The starting design is a 93-residue minibinder that rests two helices and their connecting loop against a largely helical surface of its target, a tail assembly chaperone from Methylobacteriaceae. None of these binders has been made or assayed; all structures and outcomes are computed.

Target sequence: MVAKKTEAGEKPAERAPVPALDLSAFDLQAEAERGATMPVLNPKTGAPTGATISVYGQDARGYRVTARRIADEIAANFDREPTDPDDALLLGRAREAAAAITGWDGIAVDGELVDCTTENAVEALRRYPWLADQVLTFIRSRGNFSAA

Starting binder sequence: SKLEEDRQRVIDLAAQLAIDIKMAHNLTKIDAKIIVKLLSIASKVKGDGLTDEVFEQAEDNIDFAAENADPVFADDVEELRRAVRRHFRRANS

Here is the predicted structure of the unmutated complex.
Amino acid sequence: MVAKKTEAGEKPAERAPVPALDLSAFDLQAEAERGATMPVLNPKTGAPTGATISVYGQDARGYRVTARRIADEIAANFDREPTDPDDALLLGRAREAAAAITGWDGIAVDGELVDCTTENAVEALRRYPWLADQVLTFIRSRGNFSAA
Amino acid sequence: SKLEEDRQRVIDLAAQLAIDIKMAHNLTKIDAKIIVKLLSIASKVKGDGLTDEVFEQAEDNIDFAAENADPVFADDVEELRRAVRRHFRRANS
Repeated sequence: MVAKKTEAGEKPAERAPVPALDLSAFDLQAEAERGATMPVLNPKTGAPTGATISVYGQDARGYRVTARRIADEIAANFDREPTDPDDALLLGRAREAAAAITGWDGIAVDGELVDCTTENAVEALRRYPWLADQVLTFIRSRGNFSAA
Repeated sequence: SKLEEDRQRVIDLAAQLAIDIKMAHNLTKIDAKIIVKLLSIASKVKGDGLTDEVFEQAEDNIDFAAENADPVFADDVEELRRAVRRHFRRANS
């Protein structure tokens, strides 16, 4: 019986011997949607402050939904937008960062703890742009969301 | 009226383009300037109408956007330019 001829054959093993890329390893949207907790770093020293901010990654649907809602409100009220480009930039970055925030712990302003709401997040990130910068940098690095 | 339709289209296109640029990631200082200039078109056309002065300012702002915005917005910038020019033409006919 030569039914086993194909066994000497060769290498049906070539069917999947070296996958250059397995796309299932990179479900970036699911990882971003799961979110992560960012440590807030001291802007002068780089040391962790003990405060944390929980965020979506930039690929998350939840982030896009929130960002779209904010954009729709802006379009409906465009007369209320800043006329100064520097103010527009600060507010825009604050809104982009706030759209990713799902919670925080240990954040206070003038000695009083601040509840994590979108309105409060926009205001804090606008007043303290270094924090918005940390949030934006964190959500834009996909490696921050790959941990199990 | 056709004149009011033209006016509203300019307002809507300028505001929507500003928002579309704002939704881009990595908002820059140049992007912020474009956004302010586009919202200025919407605000002035809504408030003052398309006077000669407002038209000249709108053309300058559109030129700035055409030169500096991400190329992905190029068609939208030109659509706004056409709407502004149509409105101006009809307002002066």

The binder's first helix runs along the target from Ala67 to Phe78. Its loop reaches target Tyr63, Leu89, Glu96 and Arg140, and its second helix returns past target Pro85 and Glu81 to Phe78 and Asp79. Each trial alters the reference, meaning the best design so far, beginning with this one.

Trial 1. Binder Leu39, in the second helix, touches target Glu81. What does Leu39Phe do to affinity?

Result: Predicted affinity rises sharply, and this variant becomes the reference. Phe39 keeps the Glu81 contact and also reaches target Ile74 and Phe78, while binder Ser43 gains a hydrogen bond to target Asp79. The ring probably covers a hydrophobic patch that leucine cannot span.

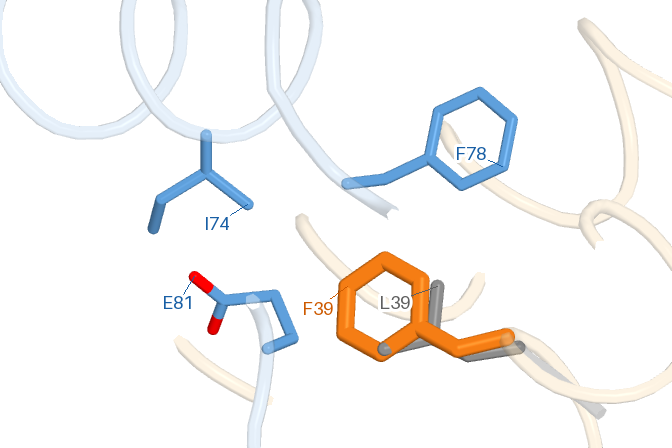
Leu39Phe beside target Ile74, Phe78 and Glu81, with the old side chain gray, the new one orange and target residues blue. Each close-up shows one of several predicted models, with close polar atoms joined by dashes; a bond that most other predictions lack is treated as absent in the text.

Trial 2. Farther along that helix, binder Ser43 hydrogen-bonds to target Asp79, and binder Gly47 has no lasting contact. Does binding drop with Ser43Lys/Gly47His?

Result: No, it is predicted to climb, and both changes are carried forward. Lys43 lies against target Phe78 and Asp79 and hydrogen-bonds to the Glu81 backbone, while His47 touches and hydrogen-bonds to Asp79. Longer polar side chains seem to suit this acidic edge, though the trial cannot divide the credit.

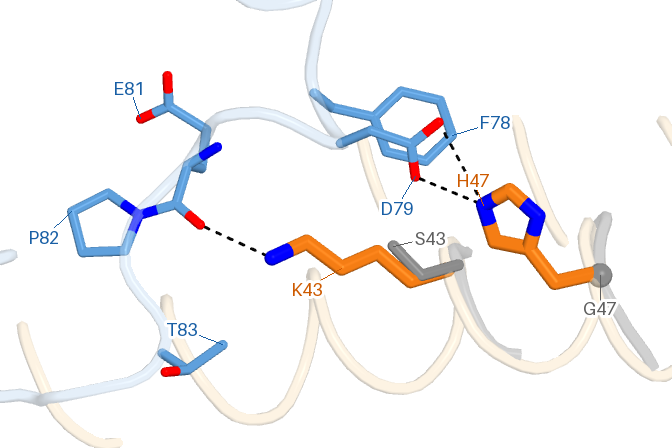
Ser43Lys/Gly47His near target Phe78, Asp79 and Glu81.

Trial 3. Binder Val36, in the second helix, sits against target Thr83 and Pro85. Is Val36Ile a worse binder than the reference?

Result: Yes, far worse in the prediction, so valine stays. Ile36 keeps both contacts and adds target Asp84 and Ala88. The extra carbon may crowd a snug site: touching more residues need not mean fitting better.

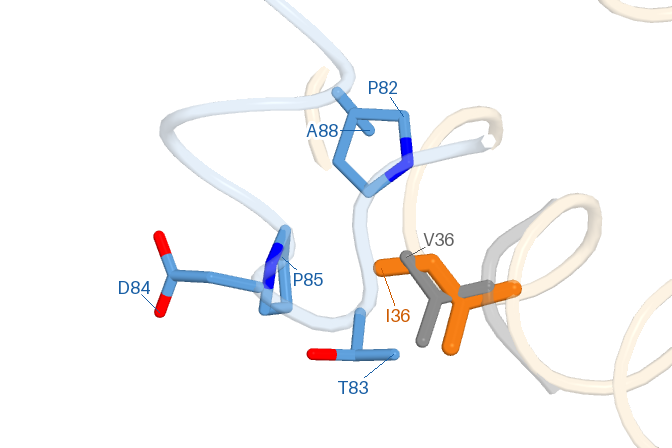
Val36Ile with target Thr83, Asp84, Pro85 and Ala88.

Trial 4. Binder Lys22, in the first helix, forms a salt bridge with target Glu81 and lies near the positive target Arg95. How does Lys22Glu affect affinity?

Result: Computed affinity increases, and Glu22 joins the reference. It forms a salt bridge with Arg95 and touches target Gly92, while binder His25 gains contact with target Gln58. Glu81 is now a like-charged neighbour, so pairing with the arginine appears to be the better side of the trade.

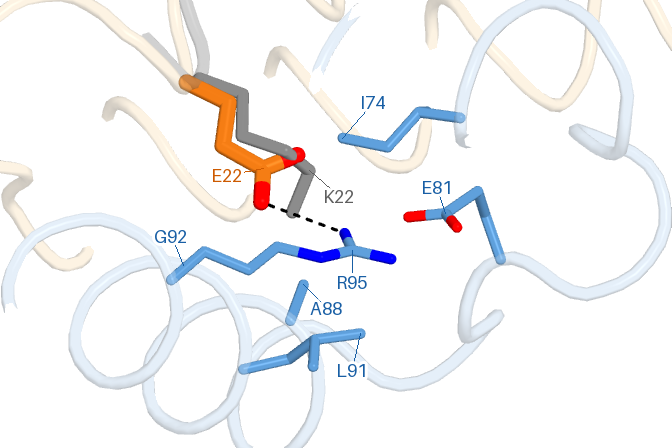
Lys22Glu among target Glu81, Gly92 and Arg95.

Trial 5. Binder Phe39 contacts target Ile74, Phe78 and Glu81, and binder His47 hydrogen-bonds to target Asp79. Does binding fall with Phe39Lys/His47Lys?

Result: Yes, modelled binding falls, and neither change is kept. Lys39 forms a salt bridge with Glu81 but loses Ile74 and sits near the like charge of target Arg95. Lys47 finds no stable partner. Binder Ile11, His25 and Lys43 also lose contacts with target Phe78, Glu96 and Asp79, respectively. Lost hydrophobic cover is a plausible cause, but this trial alone cannot separate the changes.

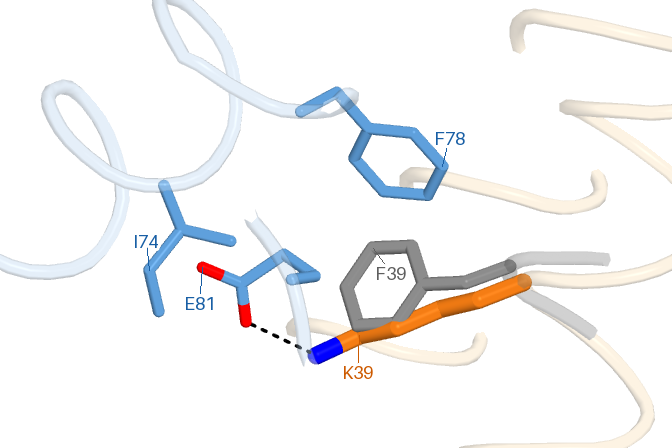
Phe39Lys beside target Ile74, Phe78 and Glu81.

Trial 6. Binder Ile11, in the first helix, leans on target Phe78. Does Ile11Trp bind less well than the reference?

Result: No, the two are predicted to be comparable, and Ile11 remains. Tryptophan likewise touches only Phe78, so its extra surface apparently goes unused.

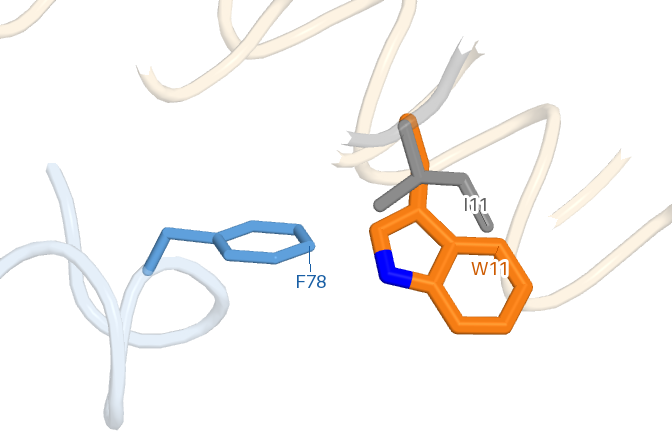
Ile11Trp next to target Phe78.

Trial 7. Binder Ile19, in the first helix, nestles against target Ala71, Ile74 and Ala75. What is the effect of Ile19Tyr on affinity?

Result: Predicted affinity decreases steeply, and the reference stands. Tyr19 contacts target Ile70, Ala71 and Ile74 and hydrogen-bonds to the backbone of Ala67 and Ala71, but leaves Ala75. Binder Met23 gains contact with target Arg95, while binder His47 no longer rests against target Asp79. The long ring probably fits poorly where the helices approach closely, at a cost the new hydrogen bonds do not repay.

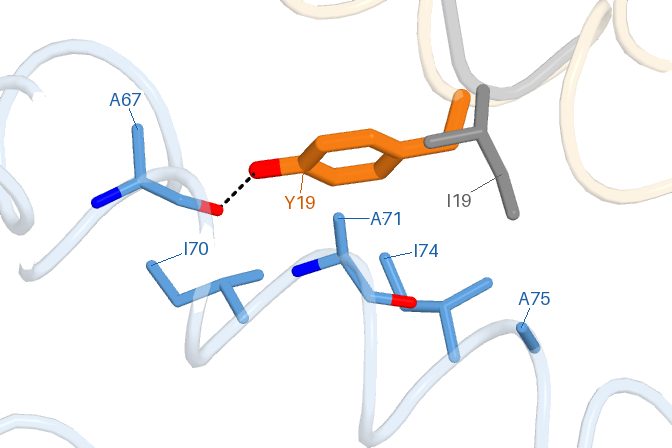
Ile19Tyr with target Ala67, Ile70, Ala71, Ile74 and Ala75.

Trial 8. Binder Ala15, in the first helix, touches target Phe78. Does Ala15Lys weaken binding?

Result: No, computed binding holds steady, and alanine is retained. Lys15 touches target Ala75 as well as Phe78 and hydrogen-bonds to the Ala75 backbone. The cost of ordering a flexible side chain may offset these additions.

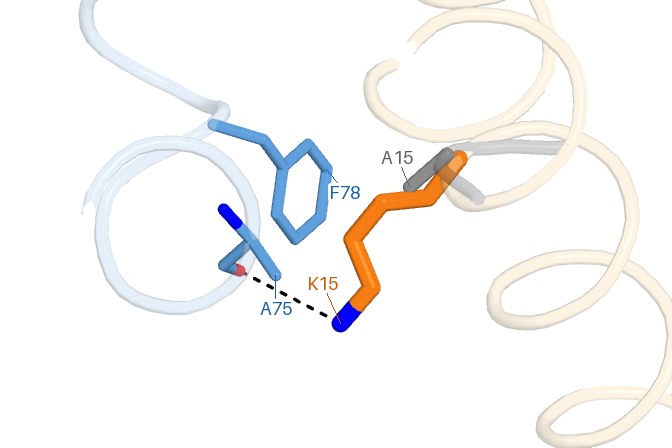
Ala15Lys near target Ala75 and Phe78.

Trial 9. Binder Ala42 meets target Phe78 from the second helix. Is Ala42Gly worse at binding than the reference?

Result: No, they are comparable in the model, and Ala42 stays. Gly42 only grazes Phe78. Binder Ile11 and Ala15 gain contact with target Ala75 as binder Ile19 loses it, and Ala15 also reaches target Ile74. Binder Glu22 moves clear of target Glu81, and binder His25 loses a hydrogen bond to target Gln58. These shifts may cancel out.

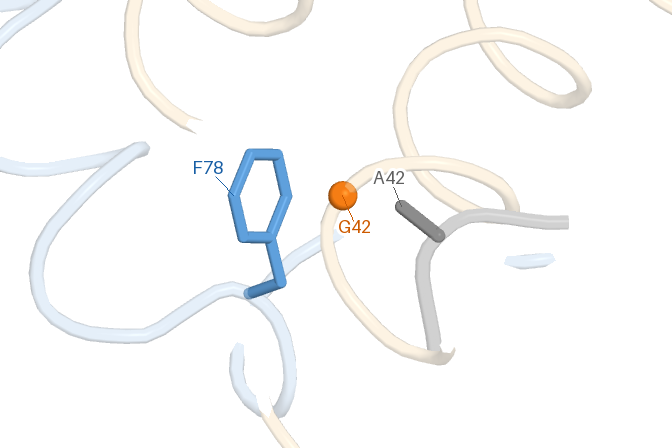
Ala42Gly beside target Phe78.

Trial 10. In the binder's loop, Asn26 hydrogen-bonds to target Arg140, and Thr28 just brushes target Leu89. How does affinity respond to Asn26Asp/Thr28Asp?

Result: No discernible effect is predicted, and neither change is adopted. Asp26 forms a salt bridge with Arg140 but lies near the negative target Glu96, so attraction and repulsion may balance. Asp28 remains at the fringe of Leu89.

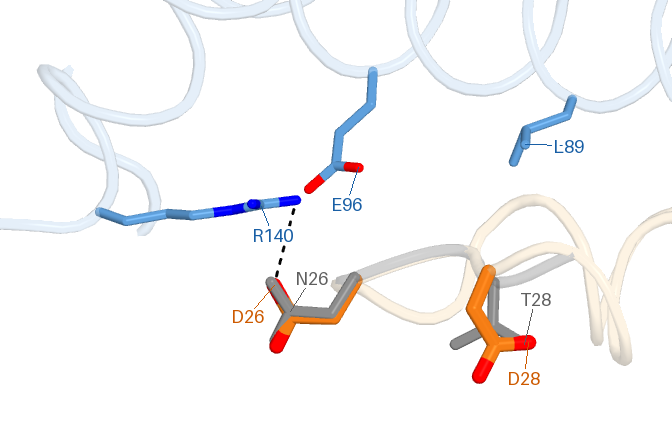
Asn26Asp/Thr28Asp with target Leu89, Glu96 and Arg140.

Trial 11. Binder Ala15 still rests on target Phe78. Does binding drop with Ala15Tyr?

Result: No, it is expected to stay level, and the reference is unchanged. Tyr15 contacts target Ala75 and Phe78, as lysine does. The position seems to have room for bulk without rewarding it.

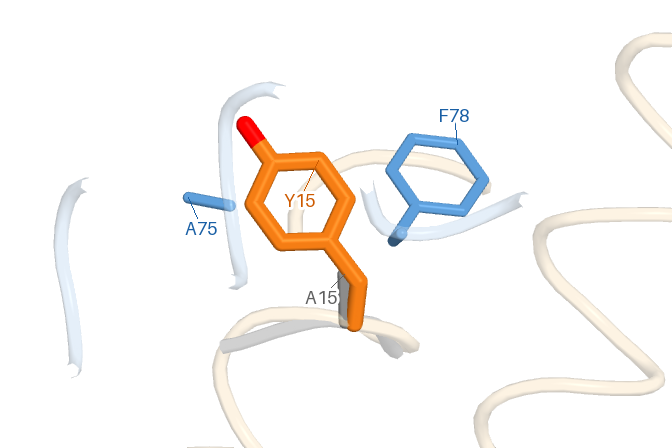
Ala15Tyr near target Ala75 and Phe78.

Trial 12. His25, in the binder's loop, hydrogen-bonds to target Gln58 and Glu96 and lies against Gln58 and Tyr63. Is His25Ile a poorer binder than the reference?

Result: No, predicted binding is similar, and histidine stays. Ile25 makes neither hydrogen bond and touches only Gln58. The contacts do not explain why this costs so little.

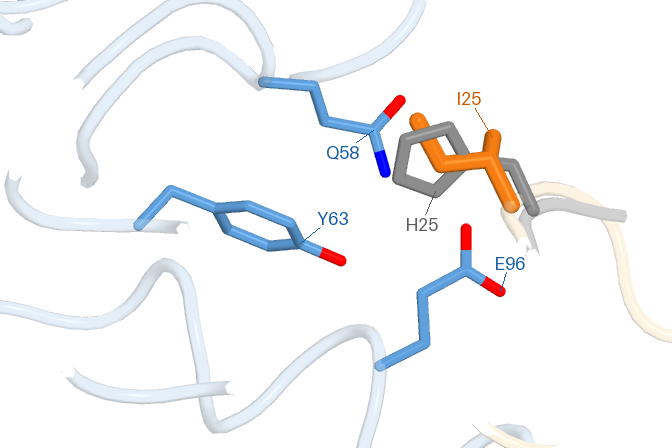
His25Ile among target Gln58, Tyr63 and Glu96.

Trial 13. The methyl group of binder Ala15 meets target Phe78. What does Ala15Ser do to affinity?

Result: Modelled affinity is about the same, so alanine remains. Ser15 keeps the Phe78 contact. Taken with lysine and tyrosine, this suggests that neither size nor polarity matters much here.

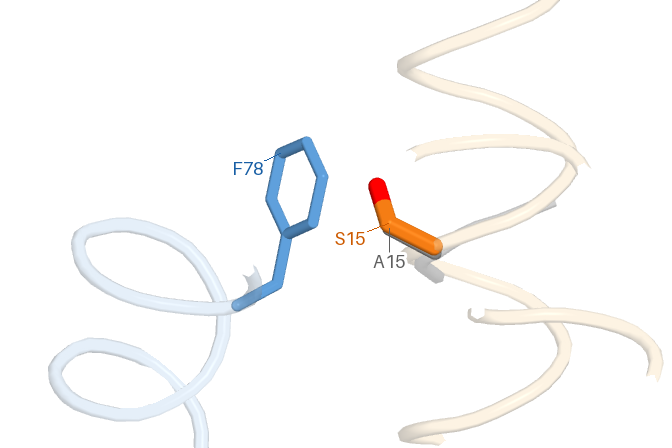
Ala15Ser next to target Phe78.

Trial 14. Binder His47 touches and hydrogen-bonds to target Asp79. Does binding fall with His47Lys alone?

Result: No, it holds steady in the prediction, and His47 is kept. Lys47 has no persistent target contact, while binder Asn26 settles against target Arg140. The histidine's contacts appear dispensable, which points to Phe39Lys as the likely source of the loss in trial 5.

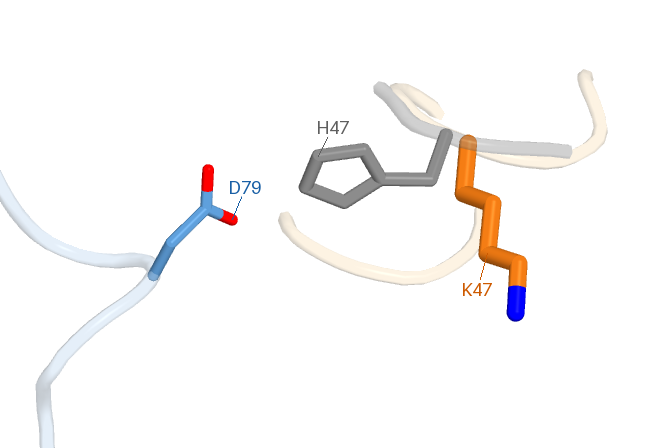
His47Lys with target Asp79.

Trial 15. Binder Met23, late in the first helix, contacts target Ala67 and Ile70. Does Met23Phe bind worse than the reference?

Result: No, computed binding is comparable, and methionine stays. Phe23 keeps those contacts and adds target Ala71 and Ile74. Methionine may already cover this nonpolar surface adequately.

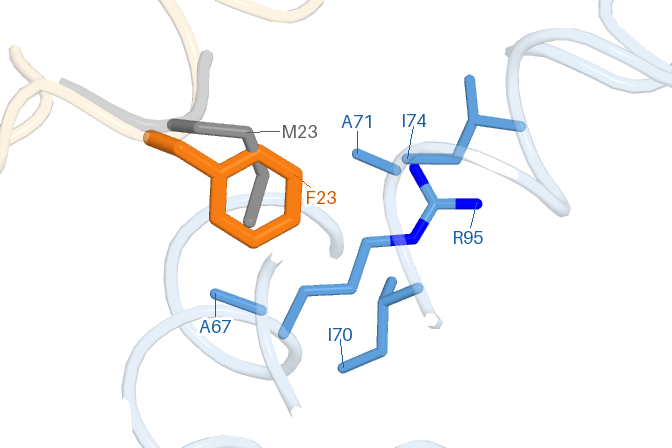
Met23Phe beside target Ala67, Ile70, Ala71 and Ile74.

Trial 16. Binder Val36 lies against target Thr83 and Pro85. How does Val36Thr affect affinity?

Result: Predicted affinity shows no clear shift, and valine is retained. Thr36 touches the same residues. Threonine is close to valine in shape, whereas isoleucine is longer, so size seems to matter more here than polarity.

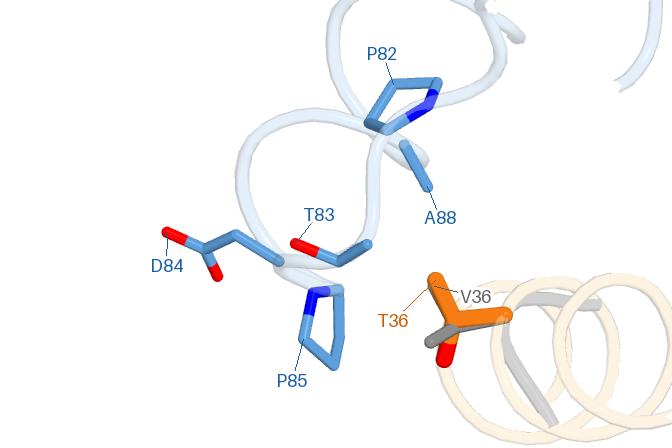
Val36Thr with target Thr83, Pro85 and their neighbours.

The best design overall is the reference from trial 4, Lys22Glu/Leu39Phe/Ser43Lys/Gly47His, which is predicted to bind far better than the start.

Final binder sequence: SKLEEDRQRVIDLAAQLAIDIEMAHNLTKIDAKIIVKLFSIAKKVKHDGLTDEVFEQAEDNIDFAAENADPVFADDVEELRRAVRRHFRRANS

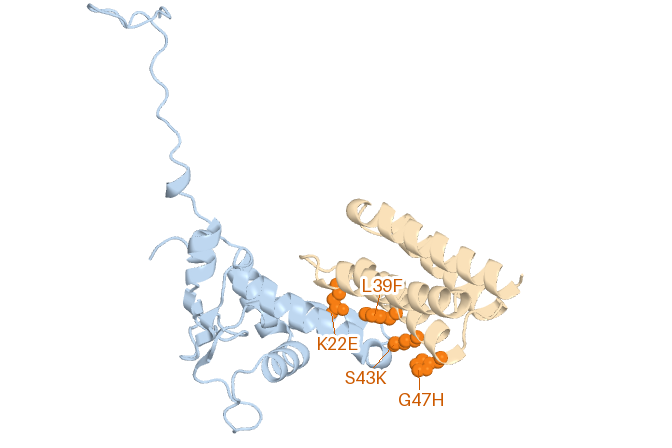
The whole final complex, with the target pale blue, the binder pale orange and the side chains that differ from the start as orange spheres.

The predictions favor a binder that covers the target's hydrophobic patch around Ile74 and Phe78 with well-fitted side chains: an aromatic ring at binder position 39 and a compact aliphatic residue such as isoleucine at 19. Binder position 36 does best with something valine-sized against target Thr83 and Pro85. Around this core, they favor an acid at binder position 22, facing target Arg95, and the binder's Lys43/His47 pair beside target Asp79, although the histidine is replaceable.

Binder positions 11, 15, 23, 25, 26, 28 and 42 accept the changes tried without predicted gain. The changes to avoid are extra bulk at binder positions 19 and 36, even when it brings new contacts, and probably a positive charge in place of the ring at 39.